Target, a plasmid stabilization system protein from Cyanobacteriota: MNYRLIIKDRATQDLRLLANYILVNGNSDVAVKFLNAAEMTFVQLQKTPGMGKVTQLVVSSLGKIRQWRIKDFQDYLIFYRIEDTTVEILRVFHGARDIADVLSELDEEL

Starting binder, a nanobody numbered sequentially along its chain: DVQLVESGGGLVQPGGSLRLSCAASGRTIALYTMGWFRQAPGKEREFVVAIYPGGSTKDAVSLEGRFTISRDNAKNTVYLQINSLRPEDTAVYYCASRFLVLQRLGFTPSSPDYWGQGTLVTVSS

Structure prediction before any mutation:
């Protein structure tokens, strides 16, 4: 099945903030590796979107929200959904965040 | 905010070469996809070449490899080397940037967040 990949604006903003944090507190090489790893992981999800863990909270208007870790950056979670033949990347968070709060923020964006 | 300033345009003979520069300020370009677009008189703006975070590049196939992008992160500058110039290369050349662009989706005129003001290249005999 050929899925289309959409990165939502909030996910792009999440990535910009995370990469800038890594740049400021580390170095540009690590920040670039993080962005490349995120892109590679998005491509993997596009090819096999069912591989991500379904989040336990039910959001009826959004359908199933799935989560998957960024390759080589295991502290970072991608939240995404499958809409028909489209994989939508919704958010990217550091894993220390409360998942219930993350899902609450997604639900409020309706 | 990212500000982009192009330079190096001018009048050049066919077969010649030209190097354009795009100086960026406001933020480091290391995390941005940077690219060059051009707009000939009466035409729509078109993609020329892009460089992604990490250094990979993609160019428009119709330009036959005559256009090479490079990046100097220390100077926060990107360059466009144009070789074997032809009259049809006459255009205003624009530097552009966007955070995070998948290579598979391409870099189109609607992709950039920031644009430079452009620099005119005229190729005439």
């Amino acid at each position: 099945m050929n899925y289309r990949l959409i990165i939502k604006d909030r996910a792009t903003q999440d990535l910009r903030l995370l990469a800038n944090y890594i740049l400021v507190n580390g170095n540009s090489d690590v920040a670039v590796k993080f962005l490349n790893a995120a892109e590679m992981t998005f491509v993997q999800l596009q090819k096999t979107p069912g591989m991500g863990k379904v989040t336990q909270l039910v959001v009826s208007s959004l359908g199933k929200i799935r989560q998957w870790r960024i390759k080589d950056f295991q502290d970072y979670l991608i939240f995404y959904r499958i809409e028909d033949t489209t994989v939508e990347i919704l958010r990217v968070f550091h894993g220390a965040r409360d998942i219930a709060d993350v899902l609450s923020e997604l639900d409020e964006e309706l | 905010d990212v500000q982009l300033v192009e330079s190096g345009g001018g009048l050049v003979q066919p077969g010649g070469s030209l190097r354009l520069s795009c100086a960026a300020s406001g933020r480091t370009i290391a995390l941005y996809t940077m690219g060059w677009f051009r707009q000939a008189p009466g035409k729509e703006r078109e993609f020329v070449v892009a460089i992604y975070p990490g250094g990979s590049t993609k160019d428009a196939v119709s330009l036959e490899g005559r256009f090479t992008i490079s990046r100097d992160n220390a100077k926060n500058t990107v360059y466009l080397q144009i070789n074997s110039l032809r009259p049809e290369d006459t255009a205003v050349y624009y530097c552009a940037s966007r955070f995070l662009v998948l290579q598979r989706l391409g870099f189109t005129p609607s992709s950039p967040d920031y644009w430079g003001q452009g620099t005119l290249v005229t190729v005439s005999s």

The site lies mostly on the target's helices, where nonpolar L15, A19, L23, V32, L35, F42 and V43 mix with polar residues such as T12, R16 and E39. A strand adds L5 and I7. The nanobody approaches with L31 in its CDR1 loop and F99, L100, L102, Q103 and R104 in CDR3. Nothing here is measured: each complex is a predicted structure, and each outcome is computed from its interface.

Each mutant is built on and compared with the working design, the best so far. Changes always refer to the nanobody.

What does L102->I do in CDR3?

Prediction: The change is harmless, but no gain, so leucine stays. L102 lies against target L5, I7 and E39, whereas isoleucine reaches only L5. Binder Q103 and R104 lose their hydrogen bonds and L31 leaves target V32, while P53, F99 and L100 gain contacts that may compensate.

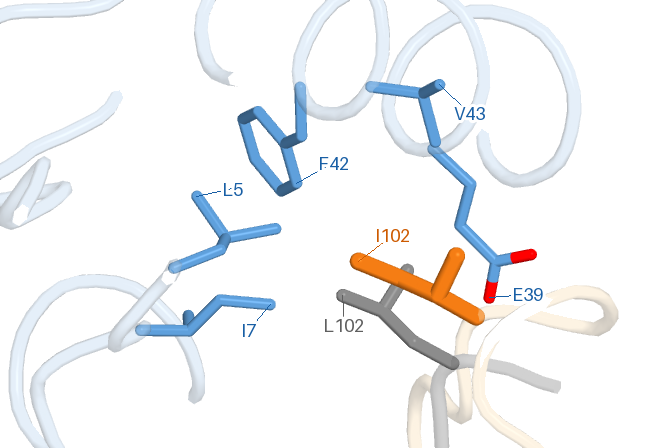
L102->I beside target L5, I7 and E39, with the old side chain gray, the new one orange and target residues blue. Only one of the repeated predictions is pictured each time, with dashes for its possible hydrogen bonds; the text follows the consensus of the predictions, so the two can differ.

How does P112->I, further along CDR3, fare?

Prediction: The modelled interface deteriorates. Neither residue touches the target steadily, though binder L31 loses its contact with target V32. Proline restricts the backbone, so it may help shape the loop from a distance.

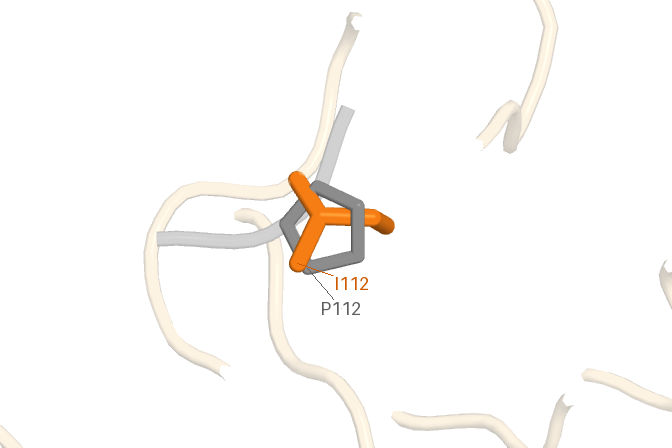
P112->I, with no target residue near enough to draw.

What follows from R27->K + Y32->L + P53->D + L102->S, spread over all three CDRs?

Prediction: This combination is very harmful, and the mutant cannot be placed reliably on the target. Originally, binder R27 sits near target R16, Y32 grazes R16, and P53 grazes target V32 and N36. Serine at 102 removes a nonpolar side chain from target L5 and I7, a plausible cost, but no single change can be blamed.

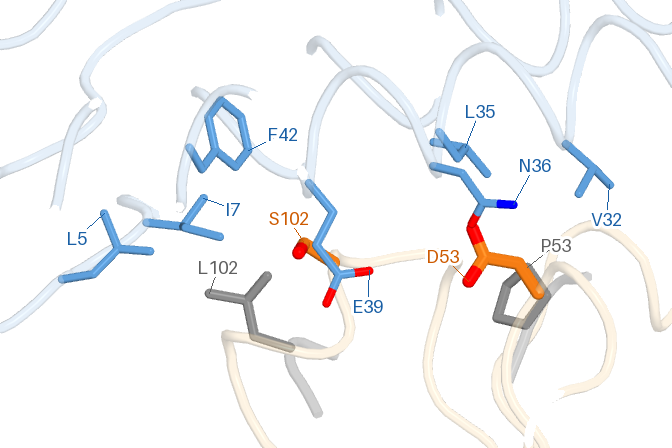
L102->S and P53->D, overlaid on the earlier pose, with target L5, I7, V32, N36 and E39.

And L31->N + Y32->F + F99->L + L102->F?

Prediction: Predicted affinity decreases sharply, with no dependable binding arrangement. Binder L31 normally nestles among target A19, L23, A31, V32 and L35, a greasy patch that polar asparagine would probably suit poorly. The contacts of binder F99 and L102 are put at risk too, so the causes cannot be separated.

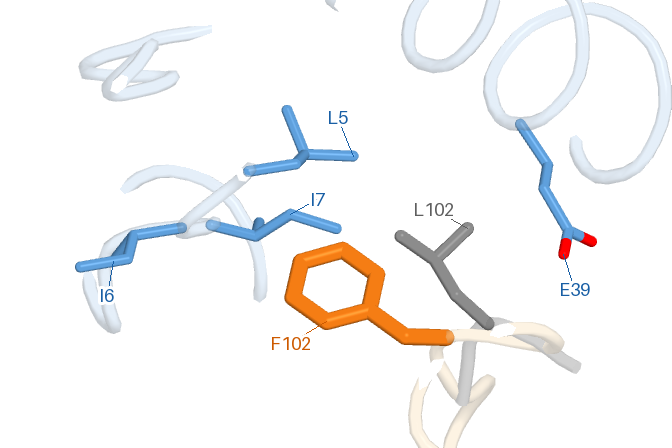
L102->F, overlaid on the earlier pose, near target L5, I6, I7 and E39.

What happens with F99->R alone?

Prediction: The modelled interface deteriorates greatly, leaving the nanobody's position uncertain. The phenylalanine rests against target L15, R16 and L35. Arginine would bring a positive charge between leucines and beside another arginine, which probably explains the loss.

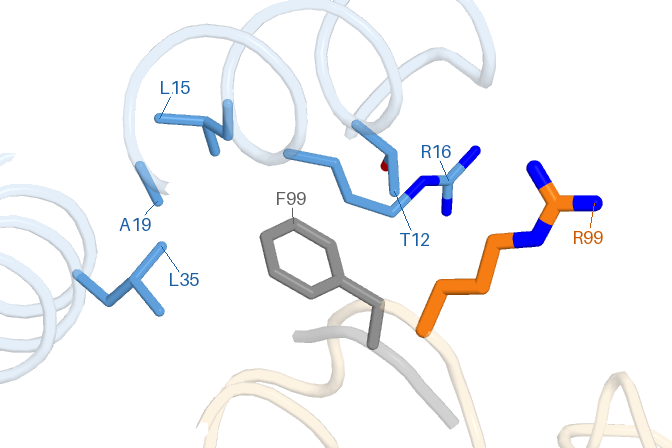
F99->R among target T12, L15, R16, A19 and L35.

What about L102->S by itself?

Prediction: It is harmful, and again no trustworthy complex emerges. Serine is likely too small and polar to cover target L5 and I7 as leucine does. The penalty is smaller than in the earlier combination containing it, suggesting that the other changes there also cost something.

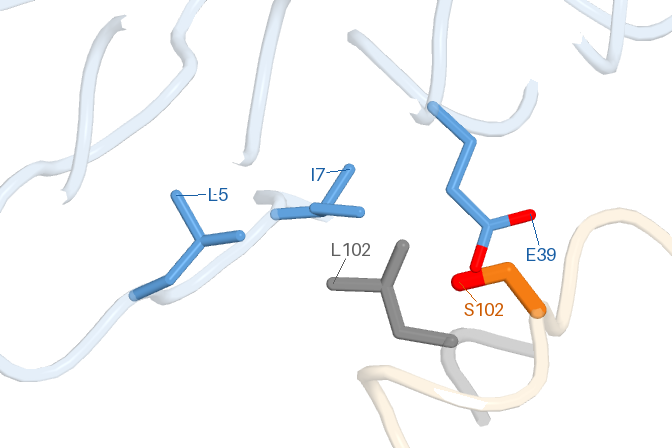
L102->S, overlaid on the earlier pose, with target L5, I7 and E39.

What is the effect of reversing a CDR3 charge with R104->D?

Prediction: There is a large decrease in predicted affinity, and the binding mode becomes unclear. R104 hydrogen-bonds to target Q46. Aspartate is much shorter and adds negative charge to a loop lying against target E39, and either could be responsible.

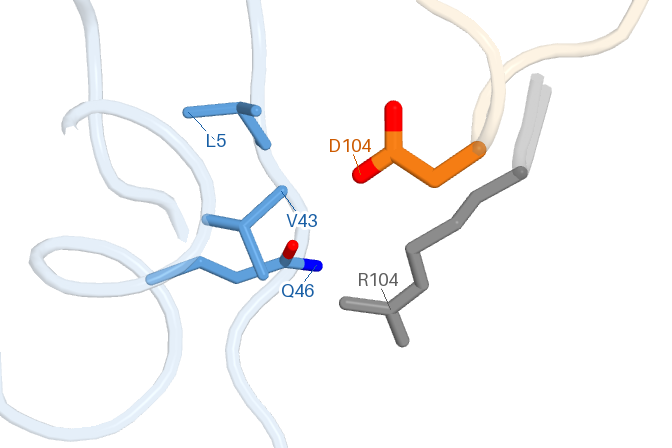
R104->D, overlaid on the earlier pose, with target L5, V43 and Q46.

How does T28->P + A30->I + G54->S + D113->E compare?

Prediction: The modelled interface improves, and this mutant becomes the working design. In CDR1, T28 and A30 only brush the target, whereas P28 settles against target L23 and I30 against target V32. Binder S54 stays peripheral and E113 has no lasting contact. Binder F99 gains target T12 and L100 gains I7, while L31 gives up target A31 and V32. Fuller nonpolar coverage by CDR1 is a reasonable explanation, though this mutant isolates no change.

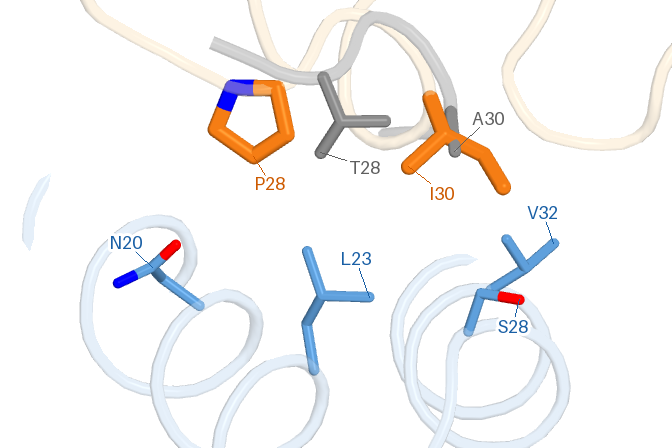
A30->I and T28->P beside target N20, L23, S28 and V32.

What does R27->N do in CDR1?

Prediction: Predicted affinity increases, so N27 is carried forward. Binder R27 lies against target R16, bringing positive charges together, while asparagine makes no stable contact. Relief of repulsion may contribute, though one comparison cannot establish that.

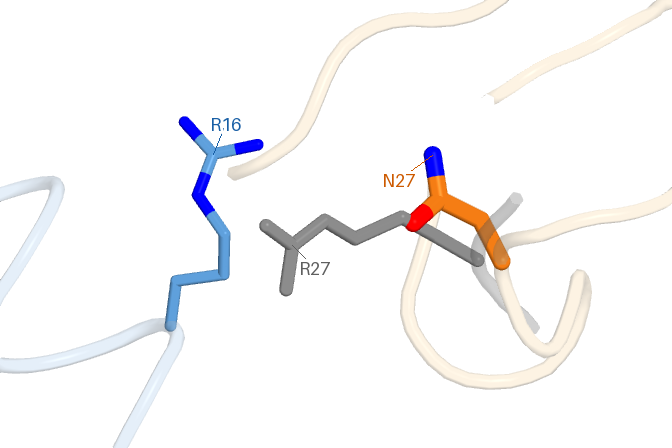
R27->N near target R16.

What comes of removing a CDR3 side chain with Q103->G?

Prediction: The change is harmful. The backbone hydrogen bond to target E39 survives, but binder L100 loses target I7. Glycine may make this stretch too flexible to hold its neighbours in place.

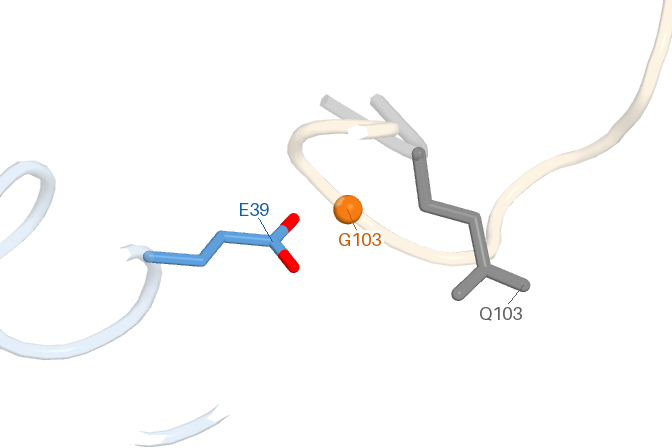
Q103->G beside target E39.

And a glycine elsewhere in CDR3, S111->G?

Prediction: This is helpful, and G111 joins the working design. Position 111 has no steady target contact before or after, yet the interface rearranges. Binder V101 now meets target I7, T12 and L15, while L100 releases I7 and L15 and Y32 loses a hydrogen bond to target R16. Glycine's backbone freedom may let the loop present V101 to this largely nonpolar surface.

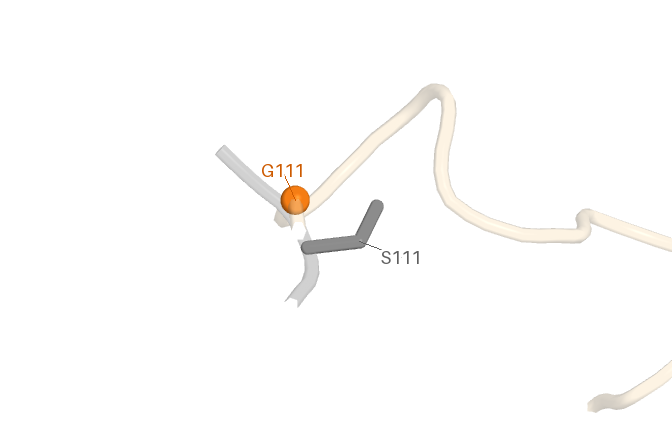
S111->G, with no target residue close enough to show.

What if N27->R now restores the original residue?

Prediction: The reversal is harmless, with essentially no difference, and N27 stays. Arginine again sits near target R16, this time without a clear penalty. Any repulsion therefore seems modest or dependent on the rest of the design.

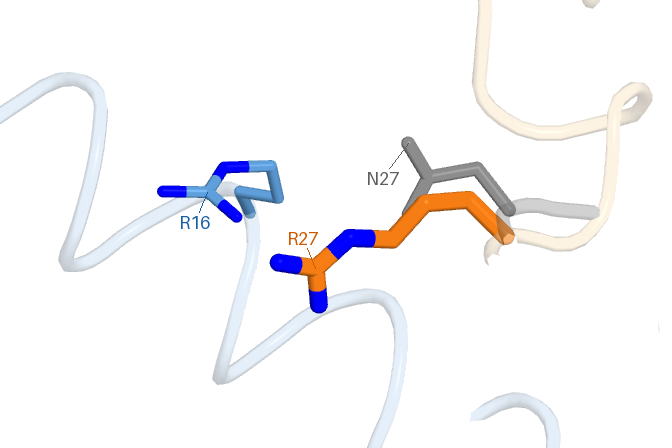
N27->R near target R16.

How does L31->I + S54->N + F99->L + V101->A fare?

Prediction: The modelled interface deteriorates severely. Binder L31 touches target A19, N20, L23 and L35, but isoleucine keeps only L35. Alanine at 101 loses valine's contacts with target I7, T12, L15 and F42. Binder L99 retains the phenylalanine's partners and N54 remains marginal. L100 and L102 gain some contacts, while R104 loses a backbone hydrogen bond to target E39. The losses at 31 and 101 are the likeliest causes, though neither is tested alone.

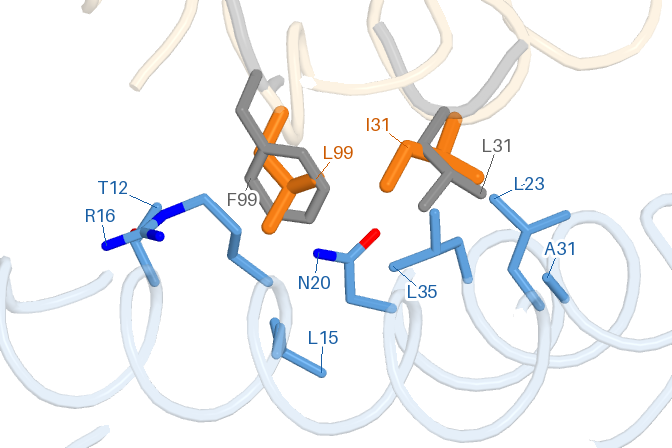
F99->L and L31->I with target T12, L15, R16, N20, L23 and L35.

What does Q103->G do with G111 in place?

Prediction: Predicted affinity decreases again. This time the backbone hydrogen bond to target E39 disappears, and binder V101 loses target I7, T12 and L15, although L102 gains E39. In both settings, glycine here appears to loosen the loop's nonpolar contacts.

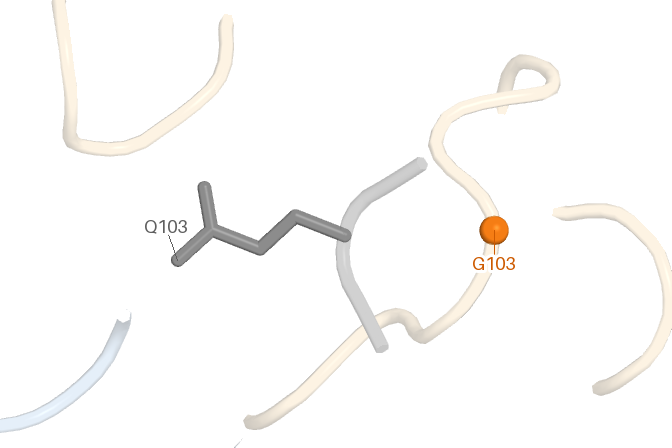
Q103->G, with the old binder overlaid on the new pose and no target residue near enough to draw.

What about a positive charge from L102->R?

Prediction: It is harmful. Arginine still lies along target L5 and I7, but binder R104 loses both its salt bridge and its backbone hydrogen bond to target E39. The longer, charged side chain may disturb that neighbouring interaction.

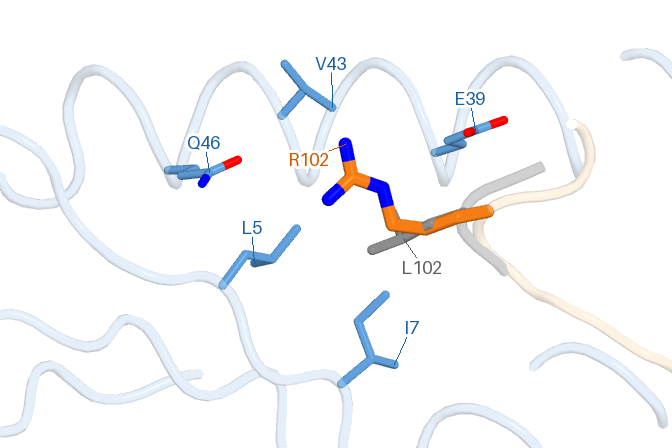
L102->R with target L5, I7, E39, V43 and Q46.

What follows from I30->S in CDR1?

Prediction: The modelled interface deteriorates. Isoleucine sits against target L23 and V32, whereas serine only skims these and target S28. This supports a role for nonpolar bulk at 30, without proving that it produced the earlier combined gain.

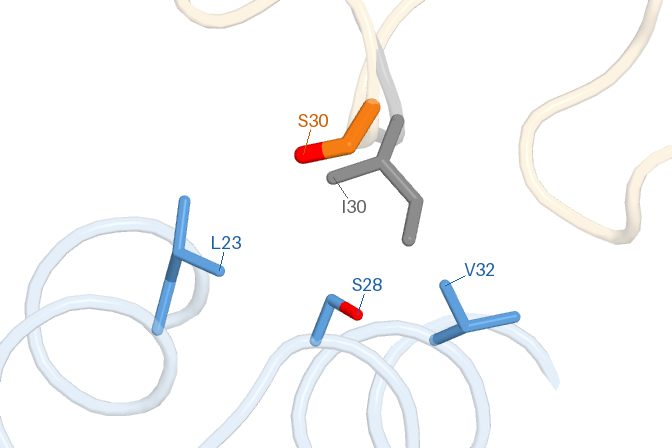
I30->S beside target L23, S28 and V32.

How does L102->T compare?

Prediction: Predicted affinity decreases. Threonine makes only glancing contact with target L5, I7 and E39. Binder V101 also loses target I7 and T12, and R104 loses its backbone hydrogen bond to target E39. Like serine, threonine seems too short and polar here.

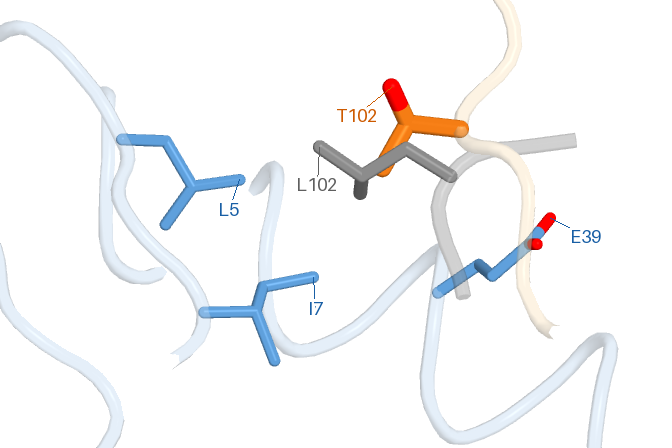
L102->T near target L5, I7 and E39.

What does S54->K do in CDR2?

Prediction: It is harmless but brings no advantage, so S54 stays. Both side chains merely brush target V32 and N36, suggesting an edge position with room for a long, charged residue.

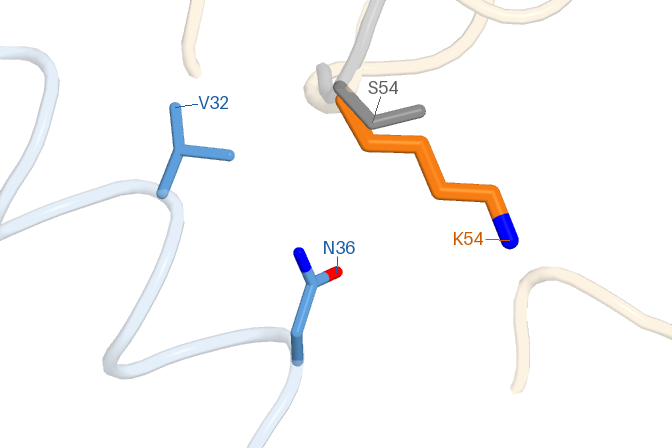
S54->K near target V32 and N36.

And an aromatic ring from L102->Y?

Prediction: The change is harmful. Tyrosine keeps target L5 and reaches E39 but gives up I7. Binder V101 loses target T12, and R104 loses its backbone hydrogen bond to target E39. The broad ring probably fits this spot less well than leucine.

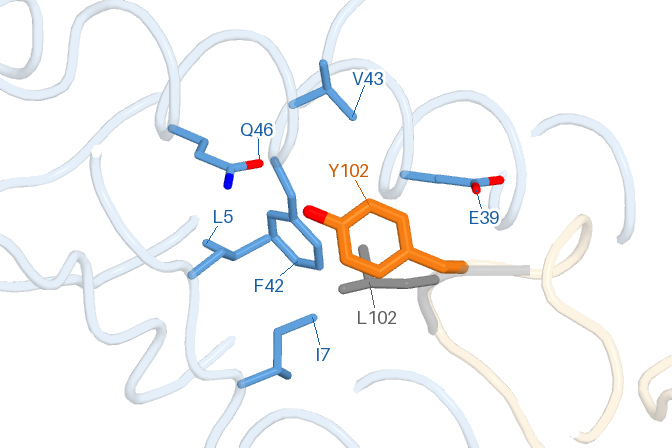
L102->Y among target L5, I7, E39, F42, V43 and Q46.

The best design overall carries R27->N + T28->P + A30->I + G54->S + S111->G + D113->E. Its predicted affinity is far higher than the starting nanobody's, although its modelled interface is only moderately certain.

Final sequence: DVQLVESGGGLVQPGGSLRLSCAASGNPIILYTMGWFRQAPGKEREFVVAIYPSGSTKDAVSLEGRFTISRDNAKNTVYLQINSLRPEDTAVYYCASRFLVLQRLGFTPSGPEYWGQGTLVTVSS

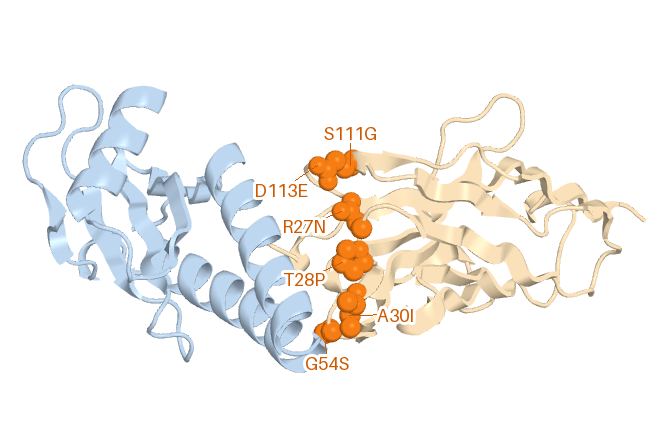
The final complex, with the target pale blue, the binder pale orange and side chains that differ from the start as orange spheres.

What does this target want from a binder?

The predictions favor nonpolar side chains across the site. In CDR1, P28, I30 and L31 together cover target A19, L23, V32 and L35. In CDR3, F99 meets target T12, L15, R16 and L35, and V101 meets I7, T12, L15 and F42. Position 102 suits a medium-sized aliphatic residue against target L5 and I7: leucine, or isoleucine in the starting design. Target E39 takes backbone hydrogen bonds from binder Q103 and R104, plus a salt bridge from the arginine.

Loop shape also appears to matter, with G111 and P112 preferred despite having no steady target contact. Binder positions 27 and 54 are more forgiving. The predictions argue against serine at 30, arginine at 99, glycine at 103, aspartate at 104, and small polar, charged or bulky aromatic replacements at 102.